# Substitutions in a nanobody against a Stage 0 sporulation protein A homolog

The target, a Stage 0 sporulation protein A homolog from Eubacteriales: MRNMSYGVKKKKILIIEDDPVLNQGICLTLGRAEYEIEKAFCLEEARSRYKKESFDLVLLDFNLPDGSGYDFLKEIRQESKESILILTTNDLEIDMIKALGLRVDDYVTKPFSLMVLRARVEALLRCSSMDRRQEID

The starting nanobody (VHH): QVQLVESGGGLVQAGGSLRLSCAASGSIGIIISQGWYRQAPGKQRELVATINSGGSTRYADSVKGRFTISRDNAKNTVYLQMNSLKPEDTAVYYCRHLVLSDDTVSEYWGQGTQVTVSS

This is the structural model for those sequences.
């Protein structure tokens, strides 16, 4: 039985991670019938996919080959309401994001468990469904 | 569970070359990314070069065309070939590995090797 079959849309997730093994591992770990996952391996691809459609969650690894995750975060956060989960290597990046006033919904620092990452993604998407229905009308 | 040892640093004249090596030992899982970072006195650590599991490389703008990252999987060793060195390249150079082992993504760092470029 489809859950909420009347008008229910799959949750759309954008995964931005340049390493193909890690990107695929995250995708497989997050794989669910309720999710539609788009991959980007660099900022250029991320920008292209982000322009084409809306996402419920953006998972952003800050270490990308063609630029800073800060720049992308600034670009999408000016008026967007999607959930953002940051993969980062250190607390200094988190402190910088906070100092710049950029809103993110969760952070995961390396080292991390892929199953813990899945649990955090599921929590963010569950809260988004309850509190922020598709752009709050 | 992974130990990284850098070598190959030293004093070199501007315009010269050095090759850094990073030997990995211990229980090495699946390599996600390997790379080199550097820290000059009074500055933050910065990315120099990385190579991911698929062989794709990334370089800081300040080193593009002069530095080359490579690896030898048989020796569990990552290299940084540094050509056309400048005084601005003077720093402690650190090797970094990002690995996946037992569902856990972990980061390992070496202790660093000093590179000094004299004018």
């Amino acid at each position: 039985m489809r859950n909420m079959s009347y008008g229910v849309k799959k949750k759309k997730i954008l995964i931005i991670e340049d390493d193909p093994v890690l990107n695929q591992g995250i995708c497989l770990t997050l794989g669910r019938a309720e999710y539609e996952i788009e991959k980007a391996f660099c900022l250029e691809e991320a920008r292209s996919r982000y322009k084409k459609e809306s996402f419920d969650l953006v998972l952003l690894d800050f270490n990308l080959p063609d630029g800073s995750g800060y720049d992308f975060l600034k670009e999408i956060r000016q008026e967007s309401k999607e959930s953002i989960l940051i993969l980062t290597t250190n607390d200094l990046e988190i402190d910088m994001i906070k100092a710049l006033g950029l809103r993110v919904d969760d952070y995961v620092t390396k080292p991390f468990s892929l199953m813990v990452l899945r649990a955090r993604v599921e929590a963010l998407l569950r809260c988004s469904s309850m509190d922020r229905r598709q752009e709050i009308d | 569970q992974v130990q990284l040892v850098e070598s190959g640093g030293g004093l070199v004249q501007a315009g010269g070359s050095l090759r850094l090596s990073c030997a990995a030992s211990g229980s090495i899982g699946i390599i996600i990314s390997q790379g080199w970072y550097r820290q000059a006195p009074g500055k933050q650590r910065e990315l120099v070069a990385t190579i991911n599991s698929g062989g794709s490389t990334r370089y800081a703008d300040s080193v593009k065309g002069r530095f080359t990252i490579s690896r030898d999987n048989a020796k569990n060793t990552v290299y940084l070939q540094m050509n056309s060195l400048k005084p601005e390249d003077t720093a402690v150079y650190y090797c970094r590995h990002l690995v996946l082992s037992d569902d856990t993504v972990s980061e390992y760092w070496g202790q660093g090797t000093q590179v000094t470029v004299s004018s």

The site on the target comprises helical residues P20, V21, L22 and L114, and loop residues D18, D19, N63 to P65, T89 and K110 to S113. Both chains are numbered sequentially, without an antibody numbering scheme.

All complexes here are models, and the binding outcomes are predicted from them rather than measured. Each variant is compared with its parent, the best design so far.

## 1. N52→R

What does arginine do at this CDR2 position?

It is computed to be unfavorable and is dropped. Neither the starting design nor the variant has a reliable pose, so contacts cannot explain why.

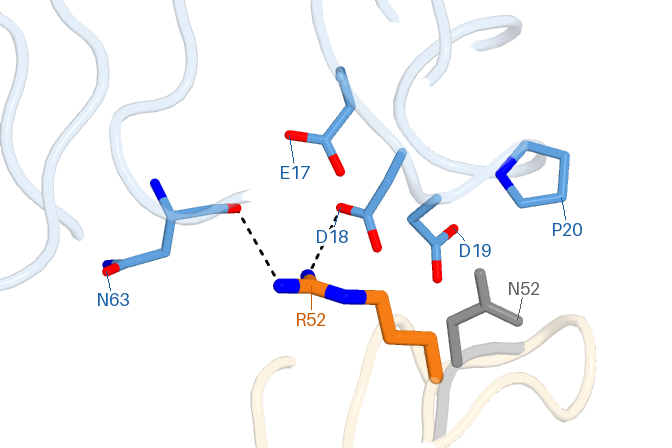
N52→R, with the old side chain gray, the new one orange, and target residues including D18, D19 and N63 blue. Only one of the repeated predictions is pictured each time, with dashes for its possible hydrogen bonds; some don't hold up in repeat predictions, and the text doesn't count them.

## 2. I32→F/S53→Y

How do aromatic rings fare in CDR1 and CDR2?

The pair comes out behind in the prediction, and the parent stays. The binding mode remains uncertain, and neither substitution can be blamed individually.

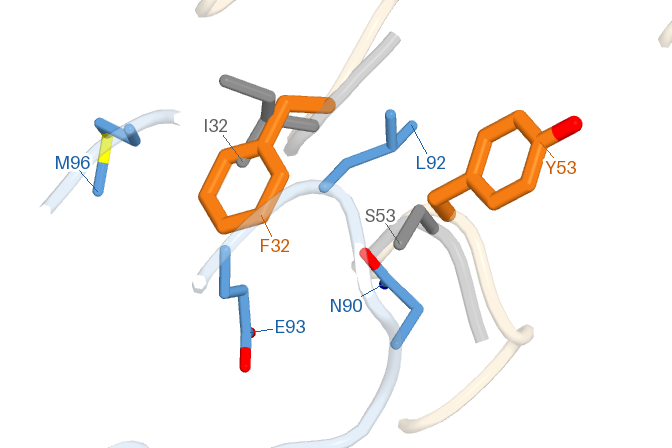
I32→F/S53→Y with target N90, L92, E93 and M96, the old binder laid onto the new pose.

## 3. V105→Y

What if a small CDR3 valine becomes tyrosine?

This variant is expected to be a weaker binder and is set aside. No dependable model shows what the ring would meet.

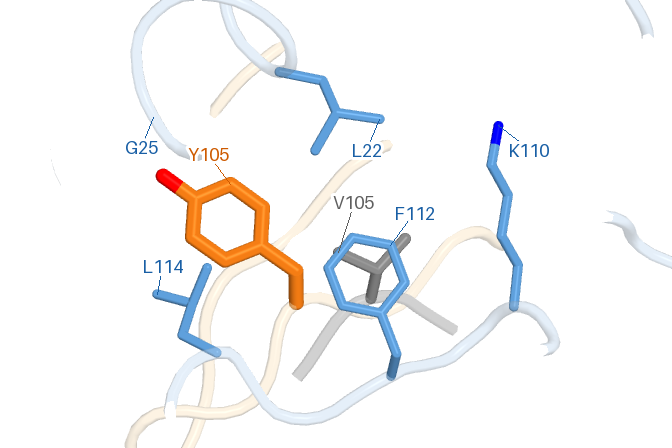
V105→Y with target residues including L22, F112 and L114.

## 4. R58→S

Does removing a positive charge from CDR2 matter?

The prediction is about level, so R58 remains. With neither design placed confidently, this says little about its role at an interface.

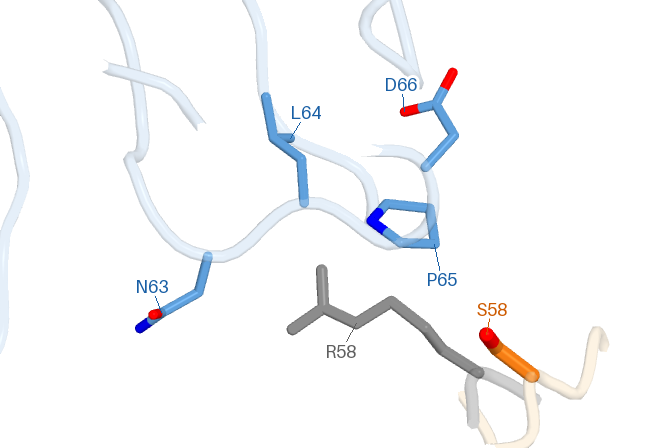
R58→S with target N63, L64, P65 and D66.

## 5. S33→T/D103→G

What follows from adding a methyl group in CDR1 and removing an acidic side chain in CDR3?

The variant comes out far ahead in the prediction and becomes the parent. A credible pose now appears, in which binder T33 grazes target D19 and binder G103 forms a backbone-to-backbone hydrogen bond with target L114. Glycine's flexibility may let CDR3 make that pairing, though the two substitutions' contributions cannot be separated.

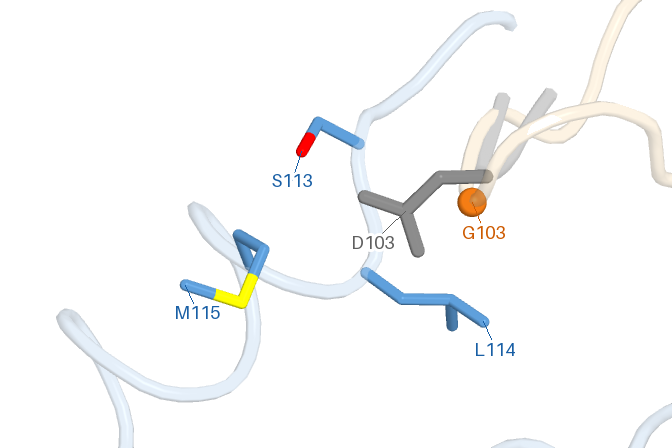
D103→G with target S113, L114 and M115.

## 6. N52→H/L100→Y

How does the new parent respond to rings in CDR2 and CDR3?

They are computed to be strongly unfavorable and are not kept. In the parent, N52 hydrogen-bonds to both the backbone and side chain of target D18 and rests against D19, while binder L100 brushes target L114. The variant has no reliable pose. Either ring could be a poor fit, and histidine may not reproduce the amide's bonding geometry.

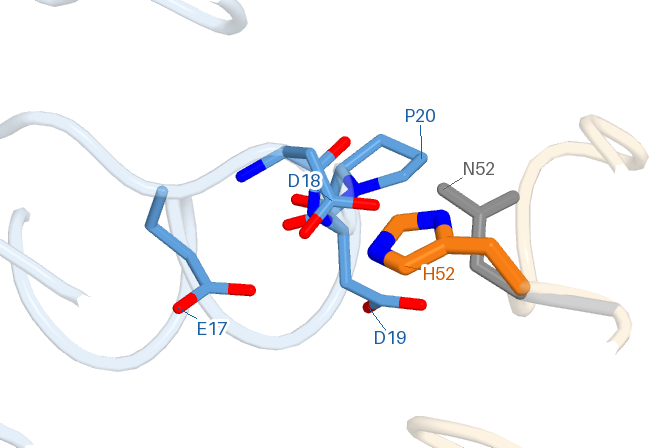
N52→H with target E17 to P20, the variant laid onto the parent's pose.

## 7. N52→T/G54→D

What about threonine and aspartate in CDR2?

A much weaker binder is expected, so the parent stands. The variant gives up the amide that bonds to target D18, and its placement becomes uncertain. Binder G54 only skims target P20, but an aspartate there might be repelled by the target's acidic D18 and D19.

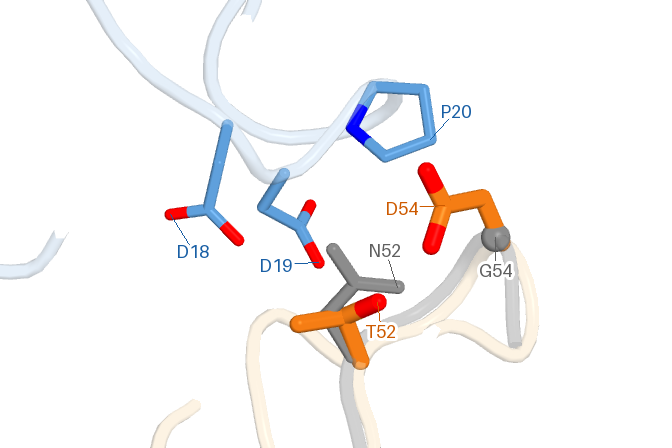
N52→T/G54→D with target D18, D19 and P20, the variant laid onto the parent's pose.

## 8. S53→T/R96→S

What happens when a CDR2 serine gains a branch and a CDR3 arginine becomes serine?

This pair falls far behind in the prediction and is discarded. The parent's S53 hydrogen-bonds to target D19 through both backbone and side chain, bonds to the backbone of V21, and packs against that residue. Binder R96 only just reaches target T89. An extra methyl could crowd the serine's network, but the variant yields no trustworthy pose to confirm it.

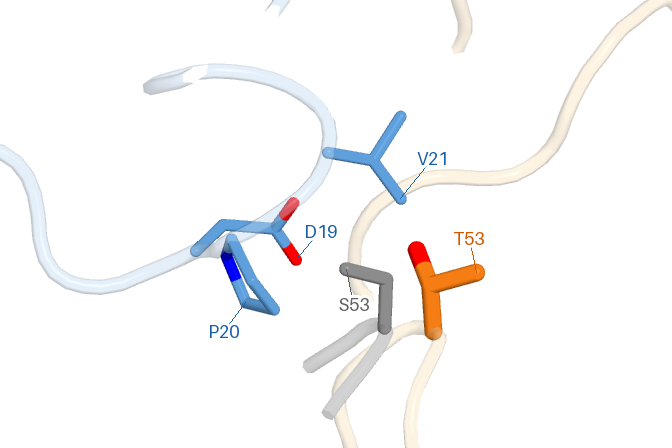
S53→T with target D19, P20 and V21.

## 9. N52→K/R96→S

And if R96→S is paired with a lysine in CDR2?

The combination is computed to be highly unfavorable, leaving the parent unchanged. The well-defined pose, with binder N52 bonded to target D18, disappears. Lysine might seem suited to an acidic patch, but a short amide probably fits its geometry better. Losing binder R96 and its light touch on target T89 may also contribute.

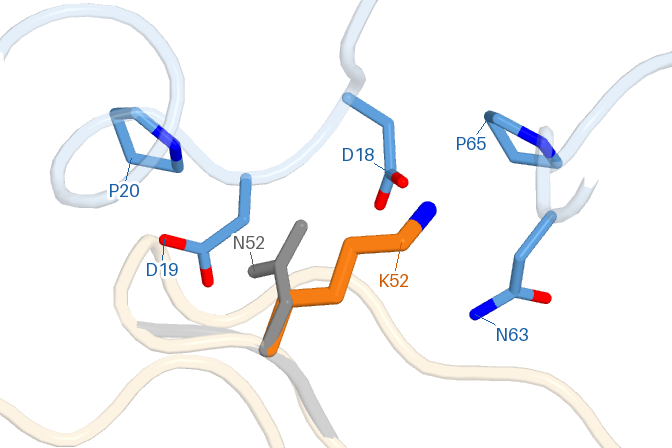
N52→K with target residues including D18, D19 and N63, the variant laid onto the parent's pose.

## 10. I32→F/T104→I

How does phenylalanine in CDR1 fare alongside isoleucine in CDR3?

The variant is expected to be a stronger binder and takes over as parent. Binder I32 lay against target D19 and L22, and F32 covers V21 as well. Binder I104 packs against target S113, where threonine only brushed F112 and S113. Elsewhere, binder T33 gains hydrogen bonds to target D19, and binder V105 settles against target L114.

The ring plausibly suits the nonpolar helix surface, although credit belongs to the pair. I32→F also appeared in variant 2, but with a different partner and parent.

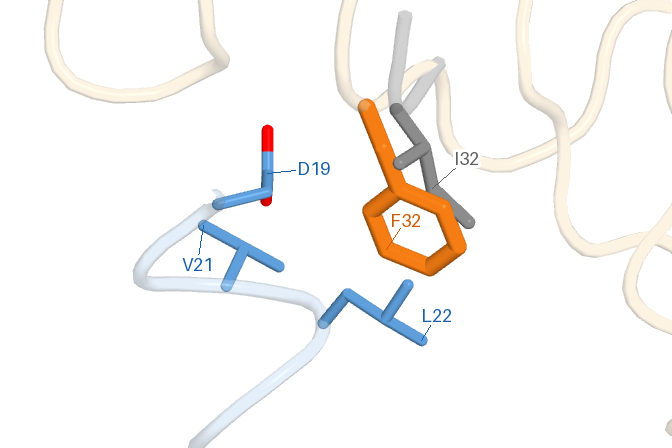
I32→F with target D19, V21 and L22.

## 11. F32→N

What does a small polar amide do in place of that ring?

It comes out far behind in the prediction, and F32 stays. Packing against target D19, V21 and L22 shrinks to a faint touch on V21. Binder T33 loses its backbone bond to target D19, and binder N52 loses its bond to the D18 backbone and its packing on D19.

Binder L98 and V105 now reach target L22, but binder R96 approaches the like-charged target K110. The ring thus seems to support the neighboring polar contacts too.

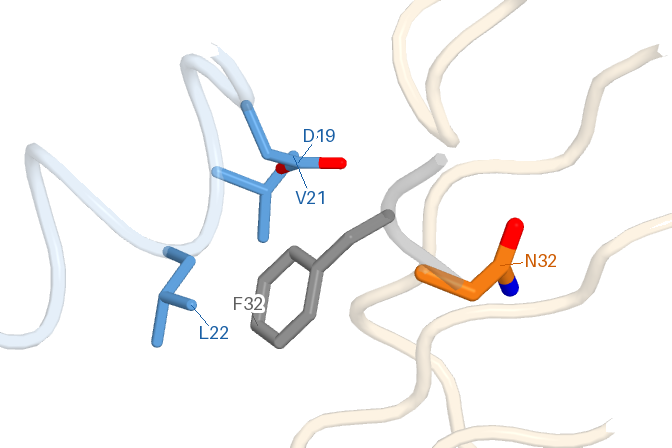
F32→N with target D19, V21 and L22.

## 12. L100→I

Does it matter where this CDR3 side chain branches?

Isoleucine is computed to be very unfavorable, so leucine is retained. Both pack against target L114, so the local contact does not explain the gap. However, binder S53 loses its bond to the target's V21 backbone, and binder R96 again nears target K110. Branching closer to the backbone may shift the loop and the way the nanobody sits.

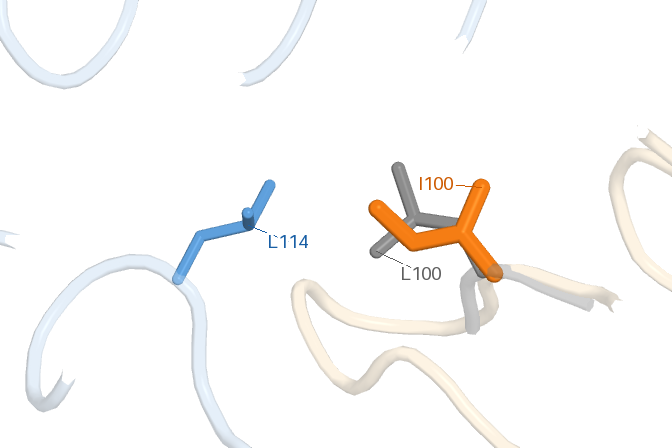
L100→I with target L114.

## 13. S101→L

What about leucine at the neighboring CDR3 position?

The substitution is computed to be favorable and is carried forward. Neither serine nor leucine makes lasting contact with the target, so contacts leave this gain unexplained. An effect on loop shape is one possibility.

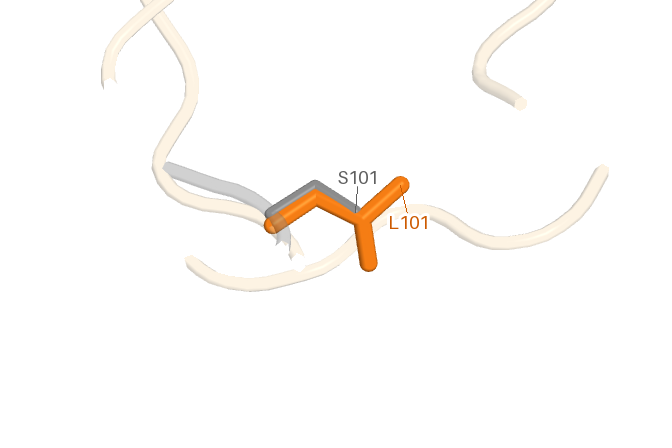
S101→L, with no target residue close enough to be drawn.

## 14. N52→T/L100→I

How do these two branched residues behave together?

The result is expected to be a far weaker binder and is not adopted. Binder T52 rests on target P20, giving up asparagine's bonds to D18, while binder I100 still meets target L114.

As in variant 12, binder S53 loses its bond to target V21 and binder R96 approaches target K110. Binder R58 also loses its bond to the target's L64 backbone. New packing by binder T33 on target D19 and binder L47 on target P65 apparently cannot compensate.

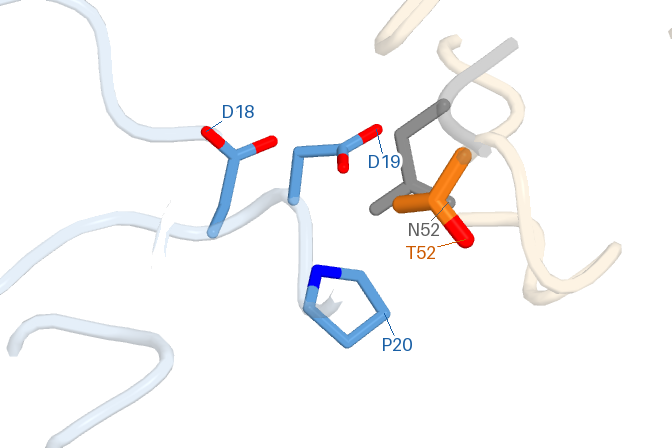
N52→T in the double variant, with target D18, D19 and P20.

## 15. N52→T

What does threonine do here on its own?

It comes out behind in the prediction, and N52 is kept. Binder T52 packs against target D18 and D19 but makes none of asparagine's hydrogen bonds to D18. This suggests that the amide's reach and bonding matter beyond simply filling the space.

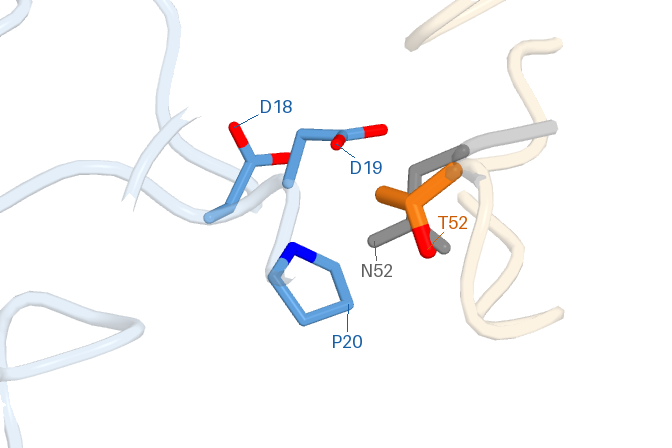
N52→T alone, with target D18, D19 and P20.

## What this target wants from a binder

The best design is variant 13, carrying I32→F/S33→T/S101→L/D103→G/T104→I. It has a confidently modeled interface and is expected to be a far stronger binder than the start.

Its sequence: QVQLVESGGGLVQAGGSLRLSCAASGSIGIIFTQGWYRQAPGKQRELVATINSGGSTRYADSVKGRFTISRDNAKNTVYLQMNSLKPEDTAVYYCRHLVLLDGIVSEYWGQGTQVTVSS

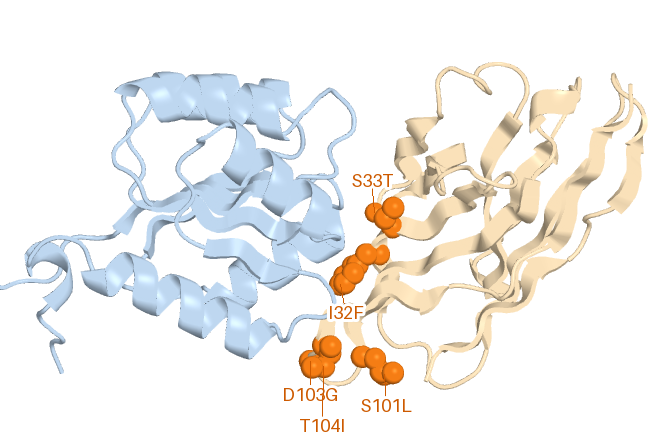
The whole final complex, with the target pale blue, the binder pale orange and side chains that differ from the start as orange spheres.

Around the target's D18 and D19, the predictions favor short, neutral hydrogen-bonding residues: binder T33, N52 and S53. Beside them, they favor a large nonpolar side chain, F32, over target V21 and L22. Binder R58 extends the interface to target N63, L64 and P65.

In CDR3, the favored design pairs the backbones of G103 and V105 with those of target L114 and F112. Binder L100 and V105 cover target L114, binder I104 meets target S113, and binder L98 and E107 lie against target K110. Leucine is also preferred to serine at binder position 101, without steady contact.

The predictions argue against replacing binder N52, putting a small polar residue at 32, or exchanging L100 for isoleucine. More tentatively, they disfavor enlarging S53, which is tested only in pairs, and changes that bring binder R96 close to target K110.